Student: The target is a DUF1749-domain-containing protein from Pleosporineae, possibly just one domain of it: MAHPGTAHKYSEKLIAFEHAGTHSSNNKDTPNTLLWIGGLGDGLLTVQYPSTIAQSLSPNWAIAEVLLSSSYKGWGTSSLAKDARELAQCVEYFRNLRPRKMIVLMGHSTGCQDIMEYLVGAGHDTRPLINAAILQGGVSDREAWTFLLDSEEEKQSCAAVLAEAERLIASGKSLEVVPRTNNIVQKELGAPISAYRTHSLLAKDGDDDYFSTDLEDATLRPRIRLCMGARINGRY

The starting minibinder is: DDKGTVEDVTVTEDDGVVTFDYFVRIDGVRFPGKIIVIYLTNDSEVSDAVSRAVPEILRLASSGALFNRFQQLALRRRR

Predicted complex (target, then binder):
Amino acid sequence: MAHPGTAHKYSEKLIAFEHAGTHSSNNKDTPNTLLWIGGLGDGLLTVQYPSTIAQSLSPNWAIAEVLLSSSYKGWGTSSLAKDARELAQCVEYFRNLRPRKMIVLMGHSTGCQDIMEYLVGAGHDTRPLINAAILQGGVSDREAWTFLLDSEEEKQSCAAVLAEAERLIASGKSLEVVPRTNNIVQKELGAPISAYRTHSLLAKDGDDDYFSTDLEDATLRPRIRLCMGARINGRY
Amino acid sequence: DDKGTVEDVTVTEDDGVVTFDYFVRIDGVRFPGKIIVIYLTNDSEVSDAVSRAVPEILRLASSGALFNRFQQLALRRRR
């Protein structure tokens, strides 16, 4: 199906796809814009509801899907820090080159971690301000595996994957893909995963670890402290 | 049909955060869910928490398409 809209090239290789909606881009009113960020494996048009949002918003709101270098199967060899830098370029584009009145980041699933990184990760105080964030279906990657895996064998496979990632990191090989042999995480998620990203997703206090219920950093991002912990296993 | 039913929606708001807690029932199983809006500027409290979270993110994408990655995996493994 063809989706009418505008491709905004916000960096050398990346676009934001703004859906055609009910707003008028040529009238006197500058629109507000949702910038939508998908989860692991997502990319442009892989999730249907952003196009439906475009048709449901009042005329002064637009929605754009953001393509990141980590989109599709690129997530496993990337990082939240890199995603936040690319999102900062996207926000700068919509502040300066195609100005919007308000900019809201909207995250789906693990896209919620990108928003957390943007707001409180290293370098956050230099990133362009946004007006709000919407986090839909945020989840602790680390805790989710505990509830998803039923057998002790699967749990031990997951622990062994993390241990191998830690060995690679200690050897200065953090960017190497963790071997696929007996790798339950790669089997279930279907993309190559670096030792760095494996640790980021699975280790306590890994860089992706924003929503786990056992985090004790009370100073962790005061503006978003209420976004702590999501329950998994049918209790989200 | 595999469409779910949204249940028990609770909305709370505290200090710049609007939280929508809910359940989706599919095949007799209840999955919890959460939508969080953090508004950081006023602009009529960011257009009233983005028009009360784009009507509950389109009633959870027509009742059952809006699972996070792990809920989707859990549903597949259950079957």

Tutor: All the structures and binding effects here are computed from modelled interfaces, not measured.

Student: Is I57L something I'd regret ordering, binding-wise?

Tutor: Not really; predicted binding is unchanged. In the binder's first helix, I57 rests against target Y49, M106 and Q136. Leucine, equally large but branched differently, keeps M106 and Q136 and loses Y49. The starting design stays the running best.

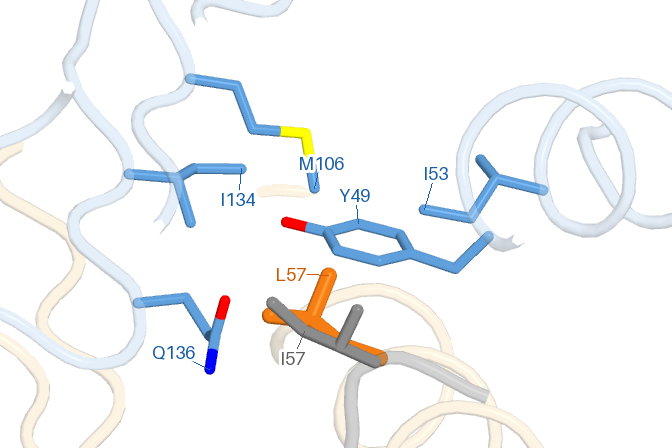
I57L near target Y49, M106 and Q136, with the old side chain gray, the new one orange and target residues blue. Only one of the repeated predictions is pictured each time, with dashes for its possible hydrogen bonds; the text counts only contacts that most of the models share.

Student: Is L66I an upgrade?

Tutor: No, more of a predicted sidegrade. Either side chain in this binder loop lies against target Y49 and Q136, and the backbone hydrogen bond to Q136 persists.

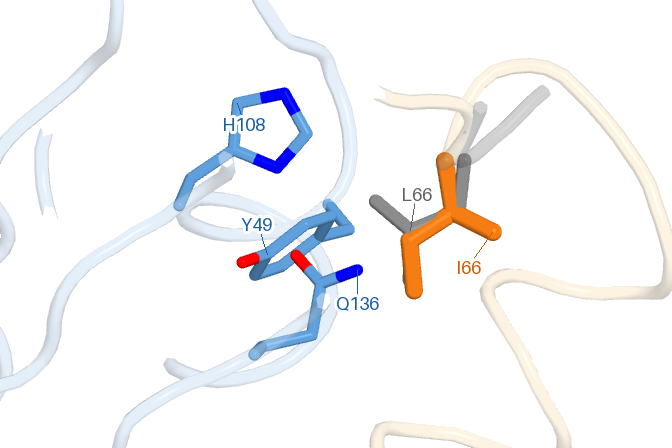
L66I beside target Y49, H108 and Q136.

Student: Is this binder improved by R30Q?

Tutor: It appears not; computed binding holds level. Neither residue at this strand position makes lasting contact with the target, so the charge probably matters little.

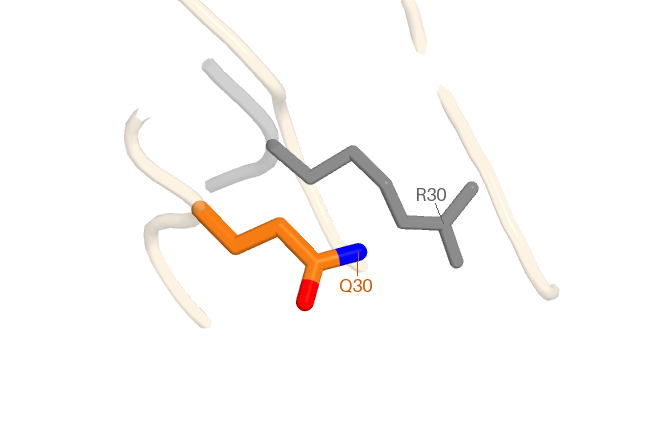
R30Q, with no target residue near enough to draw.

Student: Would I regret ordering D14E/N68S?

Tutor: Not really; expected binding is about the same. Strand position 14 stays clear of the target. In the loop, N68 touches target S109, G137 and V139, while the smaller serine keeps only V139. Binder Y39 gains a backbone hydrogen bond to target R231, which may compensate.

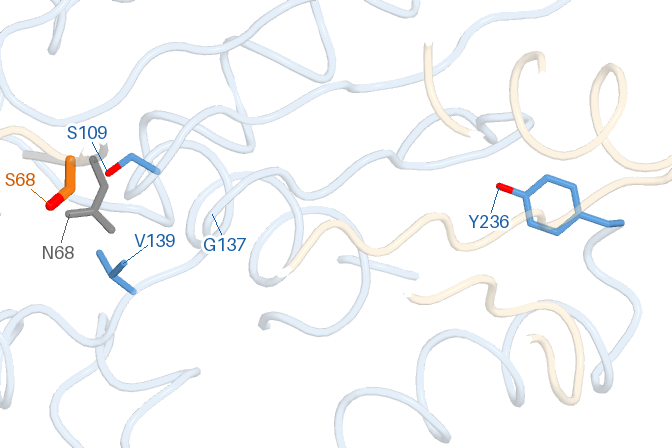
N68S with target S109, G137 and V139.

Student: Is K34E/Q71L an upgrade?

Tutor: No, a sidegrade in the predictions, although the binder shifts its pose. Strand position 34 pairs with target G137 backbone to backbone, a bond that survives the charge reversal. In the second helix, Q71 has no stable contact, and leucine only grazes target F147.

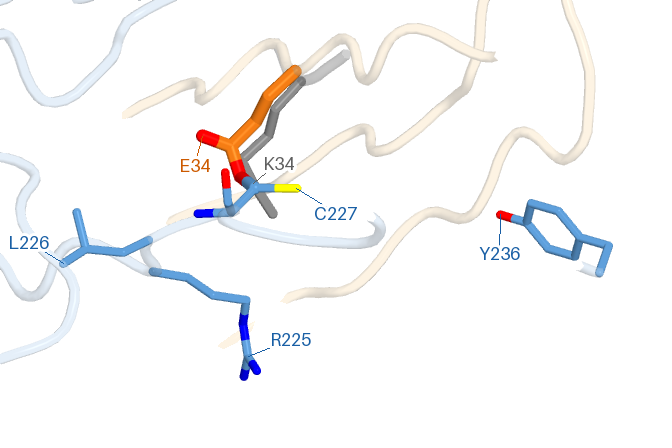
K34E near target R225, L226 and C227.

Student: Does D14N improve the binder?

Tutor: It appears not; modelled binding stays similar. The aspartate has no steady partner, and neutral asparagine merely brushes target R221.

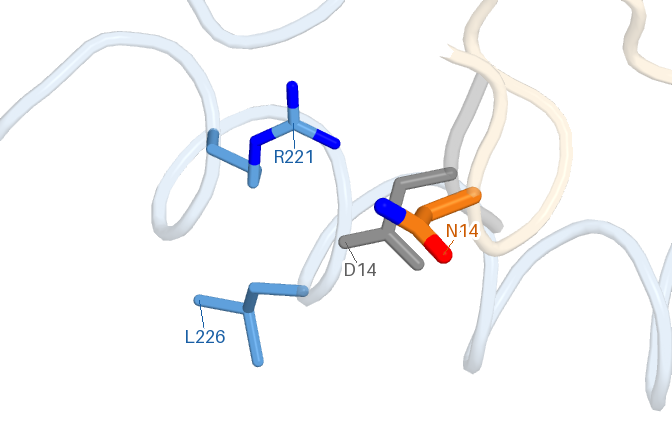
D14N near target R221 and L226.

Student: Is T41S an order I'd regret?

Tutor: Not really; predicted binding hardly moves. In the loop after the binder's pairing strand, T41 has both backbone pairing and a further hydrogen bond with target N131. Serine retains the hydroxyl and the latter bond, but loses the pairing.

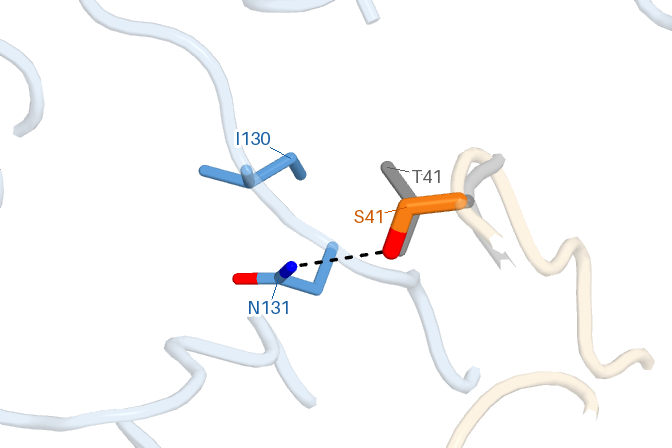
T41S beside target I130 and N131.

Student: Is R69H/R76I an upgrade?

Tutor: No, a computed sidegrade. Both sit in the second helix. Histidine preserves R69's backbone hydrogen bond to target S109, adds another bond to it, and meets target L40 and T110. Isoleucine gives up R76's faint contact with target E188. The added contacts bring the pair no net advantage.

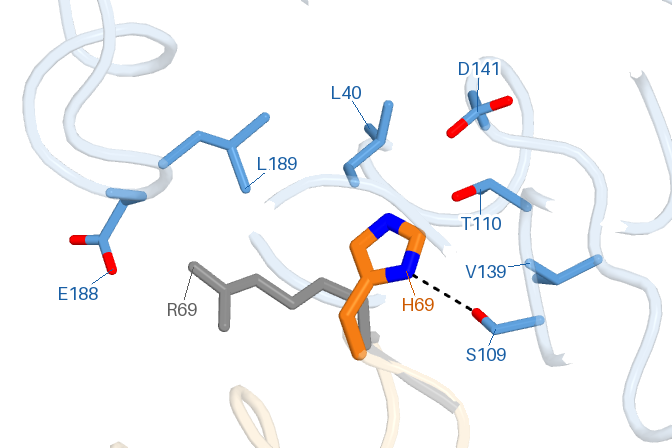
R69H among target L40, S109 and T110.

Student: Is the binder improved by R69L?

Tutor: It appears not; expected binding is unchanged. Leucine keeps the backbone bond to target S109 and settles against target L40 and L189. Arginine, histidine and leucine all seem acceptable here.

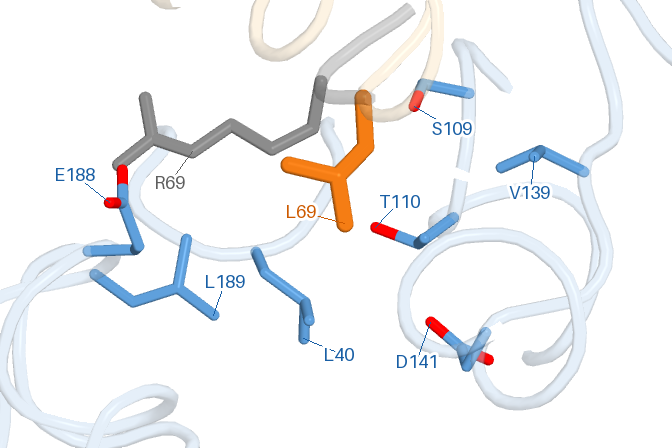
R69L among target L40, S109 and L189.

Student: Would I regret R30L/F70I?

Tutor: Not really; predicted binding stays level. Position 30 still sits apart from the target. In the second helix, F70 covers target V139, D141, A144 and W145. Isoleucine holds A144 and W145 and reaches L148 in place of the other two, so an aromatic ring seems optional.

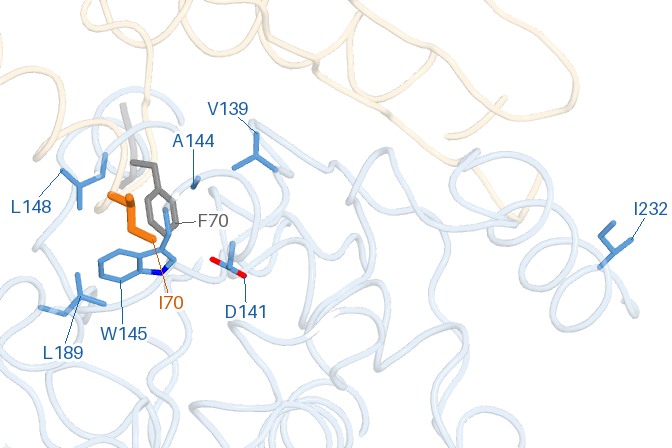
F70I near target A144, W145 and L148.

Student: Is A53T an upgrade?

Tutor: Yes, a predicted upgrade. Alanine in the first helix makes no lasting contact, whereas threonine reaches target I53, M106 and I134. Its larger, branched side chain probably fills spare room on that hydrophobic surface. Binder E45 also gains hydrogen bonds to target N32 and N60, though some packing elsewhere is lost. This variant becomes the running best.

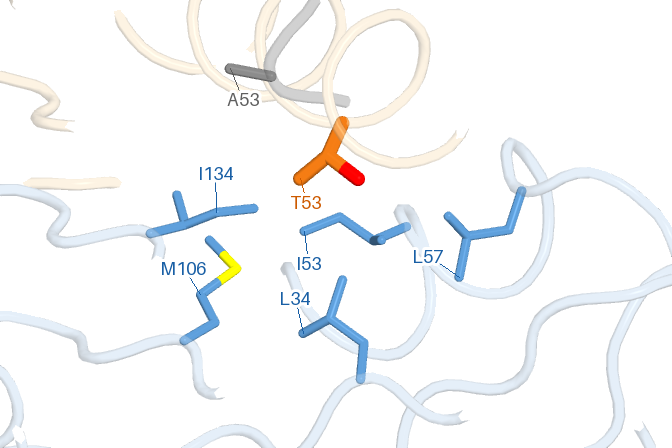
A53T facing target I53, M106 and I134.

Student: Is that binder improved by D48E?

Tutor: It appears not; computed binding is much the same. D48, in the first helix, hydrogen-bonds to target S58. The longer glutamate only skims target S58 and W61, suggesting that this bond is dispensable.

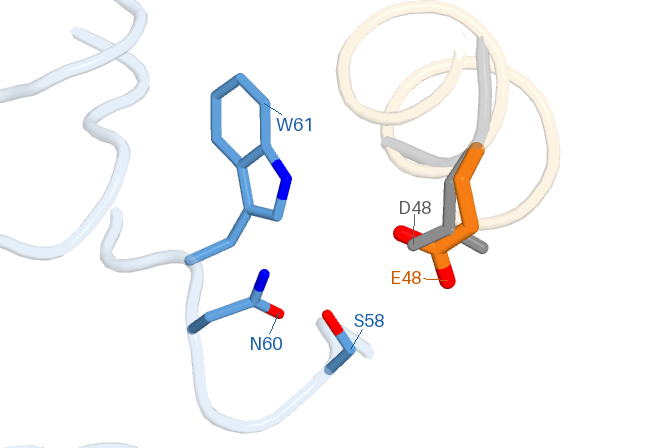
D48E near target S58 and W61.

Student: Is E45V something I'd regret ordering?

Tutor: Probably; predicted binding gets worse. Early in the first helix, E45 hydrogen-bonds to target N32 and N60, bonds to W61 through its backbone, and forms a salt bridge with K101. Valine offers only nonpolar contact with W61. Losing a carboxylate so well matched to its polar neighbours is the likely cost. The running best keeps E45.

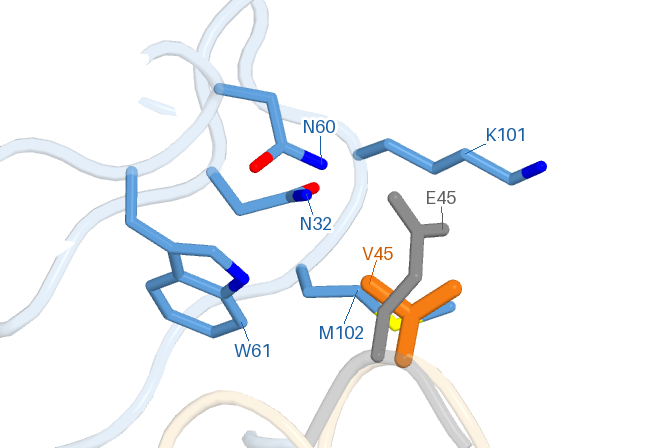
E45V among target N32, N60, W61 and K101.

Student: Is I57Y/F67S an upgrade?

Tutor: No, a predicted downgrade. Binder I57 now touches target M106. Tyrosine instead lies against target Y49 and Q136, hydrogen-bonding to the latter, while binder L66 loses its backbone bond to Q136. In the loop, serine drops F67's light contact with target H108. Tyrosine may be too bulky, or F67 may support the loop; the pair can't separate those explanations.

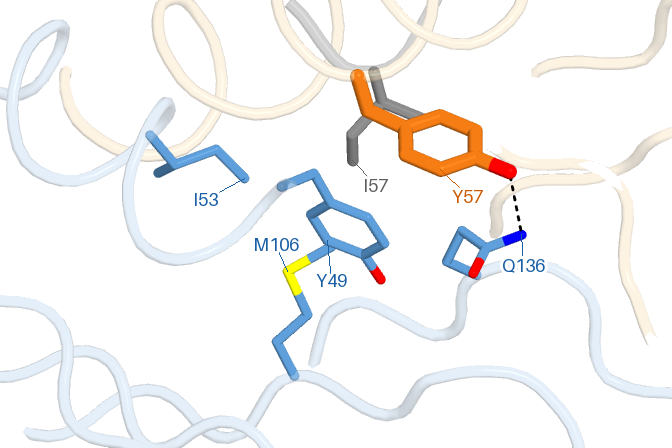
I57Y with target Y49, M106 and Q136.

Student: Is the running best improved by D43S/F70Y?

Tutor: It appears not; modelled binding is unchanged. Loop position 43 touches target M102 either way. Tyrosine keeps F70's contacts with target D141, A144 and W145, adds V139, and hydrogen-bonds to D141. Its hydroxyl suits an acidic neighbour, but the pair isn't carried forward.

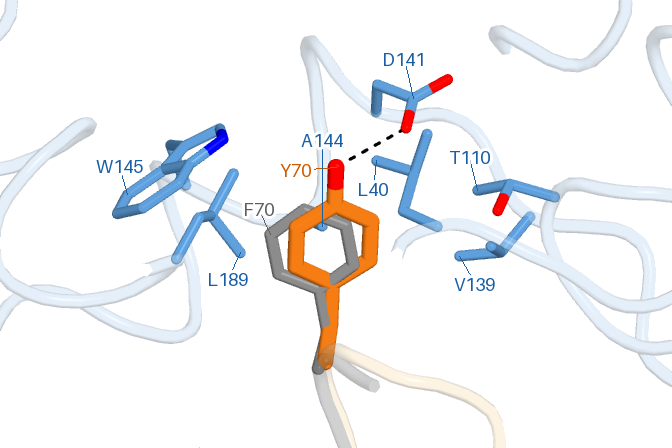
F70Y with target V139, D141, A144 and W145.

Student: Would I regret ordering L66S?

Tutor: Not really; expected binding holds. Like leucine, serine touches target Y49 and bonds to Q136 through its backbone. Together with L66I, that suggests backbone placement counts for more than side-chain size here.

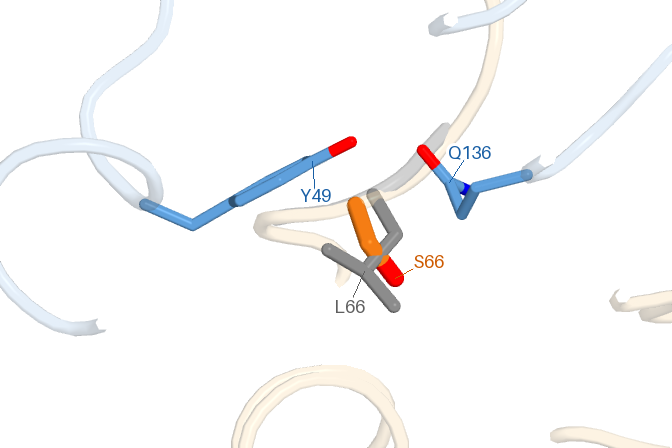
L66S beside target Y49 and Q136.

Student: Is I57L/F70Y an upgrade?

Tutor: Yes, the predictions make it an upgrade. Binder position 57 goes from touching only target M106 to also meeting target Y49 and I53. Y70 again adds target V139 and the hydrogen bond to D141, and binder R77 gains a salt bridge with target D150. I57L brought no gain before A53T, nor did F70Y alongside D43S, so the benefit may depend on context, and neither earns sole credit. Both join A53T in the running best.

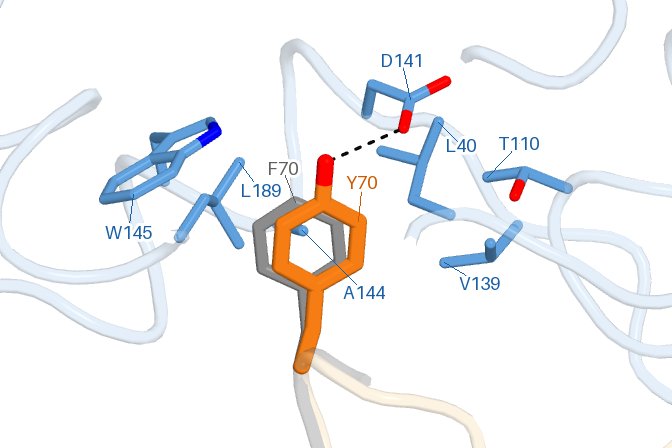
F70Y near target V139, D141 and W145.

Student: Is this binder improved by A49R/L60E?

Tutor: It appears not; computed binding stays about level. Both lie in the first helix. Arginine keeps A49's contact with target W61 and extends to target L57, while glutamate touches target T52 as L60 does. A few nearby hydrogen bonds disappear, perhaps offsetting the extra reach.

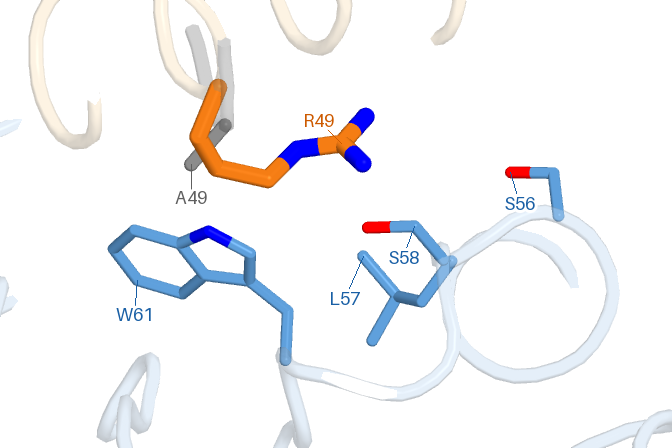
A49R near target L57 and W61.

Student: Which design comes out best overall?

Tutor: The one carrying A53T/I57L/F70Y, which has a confidently modelled interface and is predicted to bind better than the start: DDKGTVEDVTVTEDDGVVTFDYFVRIDGVRFPGKIIVIYLTNDSEVSDAVSRTVPELLRLASSGALFNRYQQLALRRRR

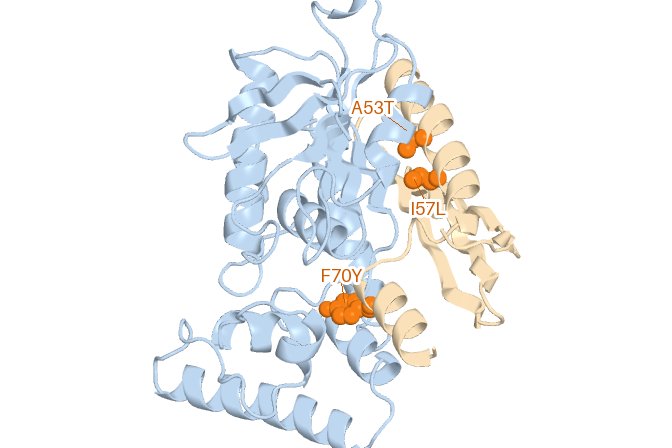
The final complex, with the target pale blue, the binder pale orange and side chains that differ from the start as orange spheres.

Student: What does this target want from a binder?

Tutor: The predictions favor a strand that pairs with the target's backbone: binder K34, I36 and I38 with target G137, L135 and A133, followed by binder L40 and T41 with target N131.

In the first helix, they favor threonine over alanine at 53, against target I53, M106 and I134, and a medium aliphatic side chain at 57. Glutamate at 45 suits target N32, N60 and K101. In the second helix, position 70 takes a sizeable, largely hydrophobic side chain against target A144 and W145, with tyrosine preferred when paired with leucine at binder 57. Binder R77 supplies positive charge to target D150, E154 and E188.

Binder positions 14, 30, 66 and 69 tolerate the alternatives tried. The predictions argue against trading E45's polar network for valine, against combining I57Y with F67S, and against assuming that an extra contact means a better design.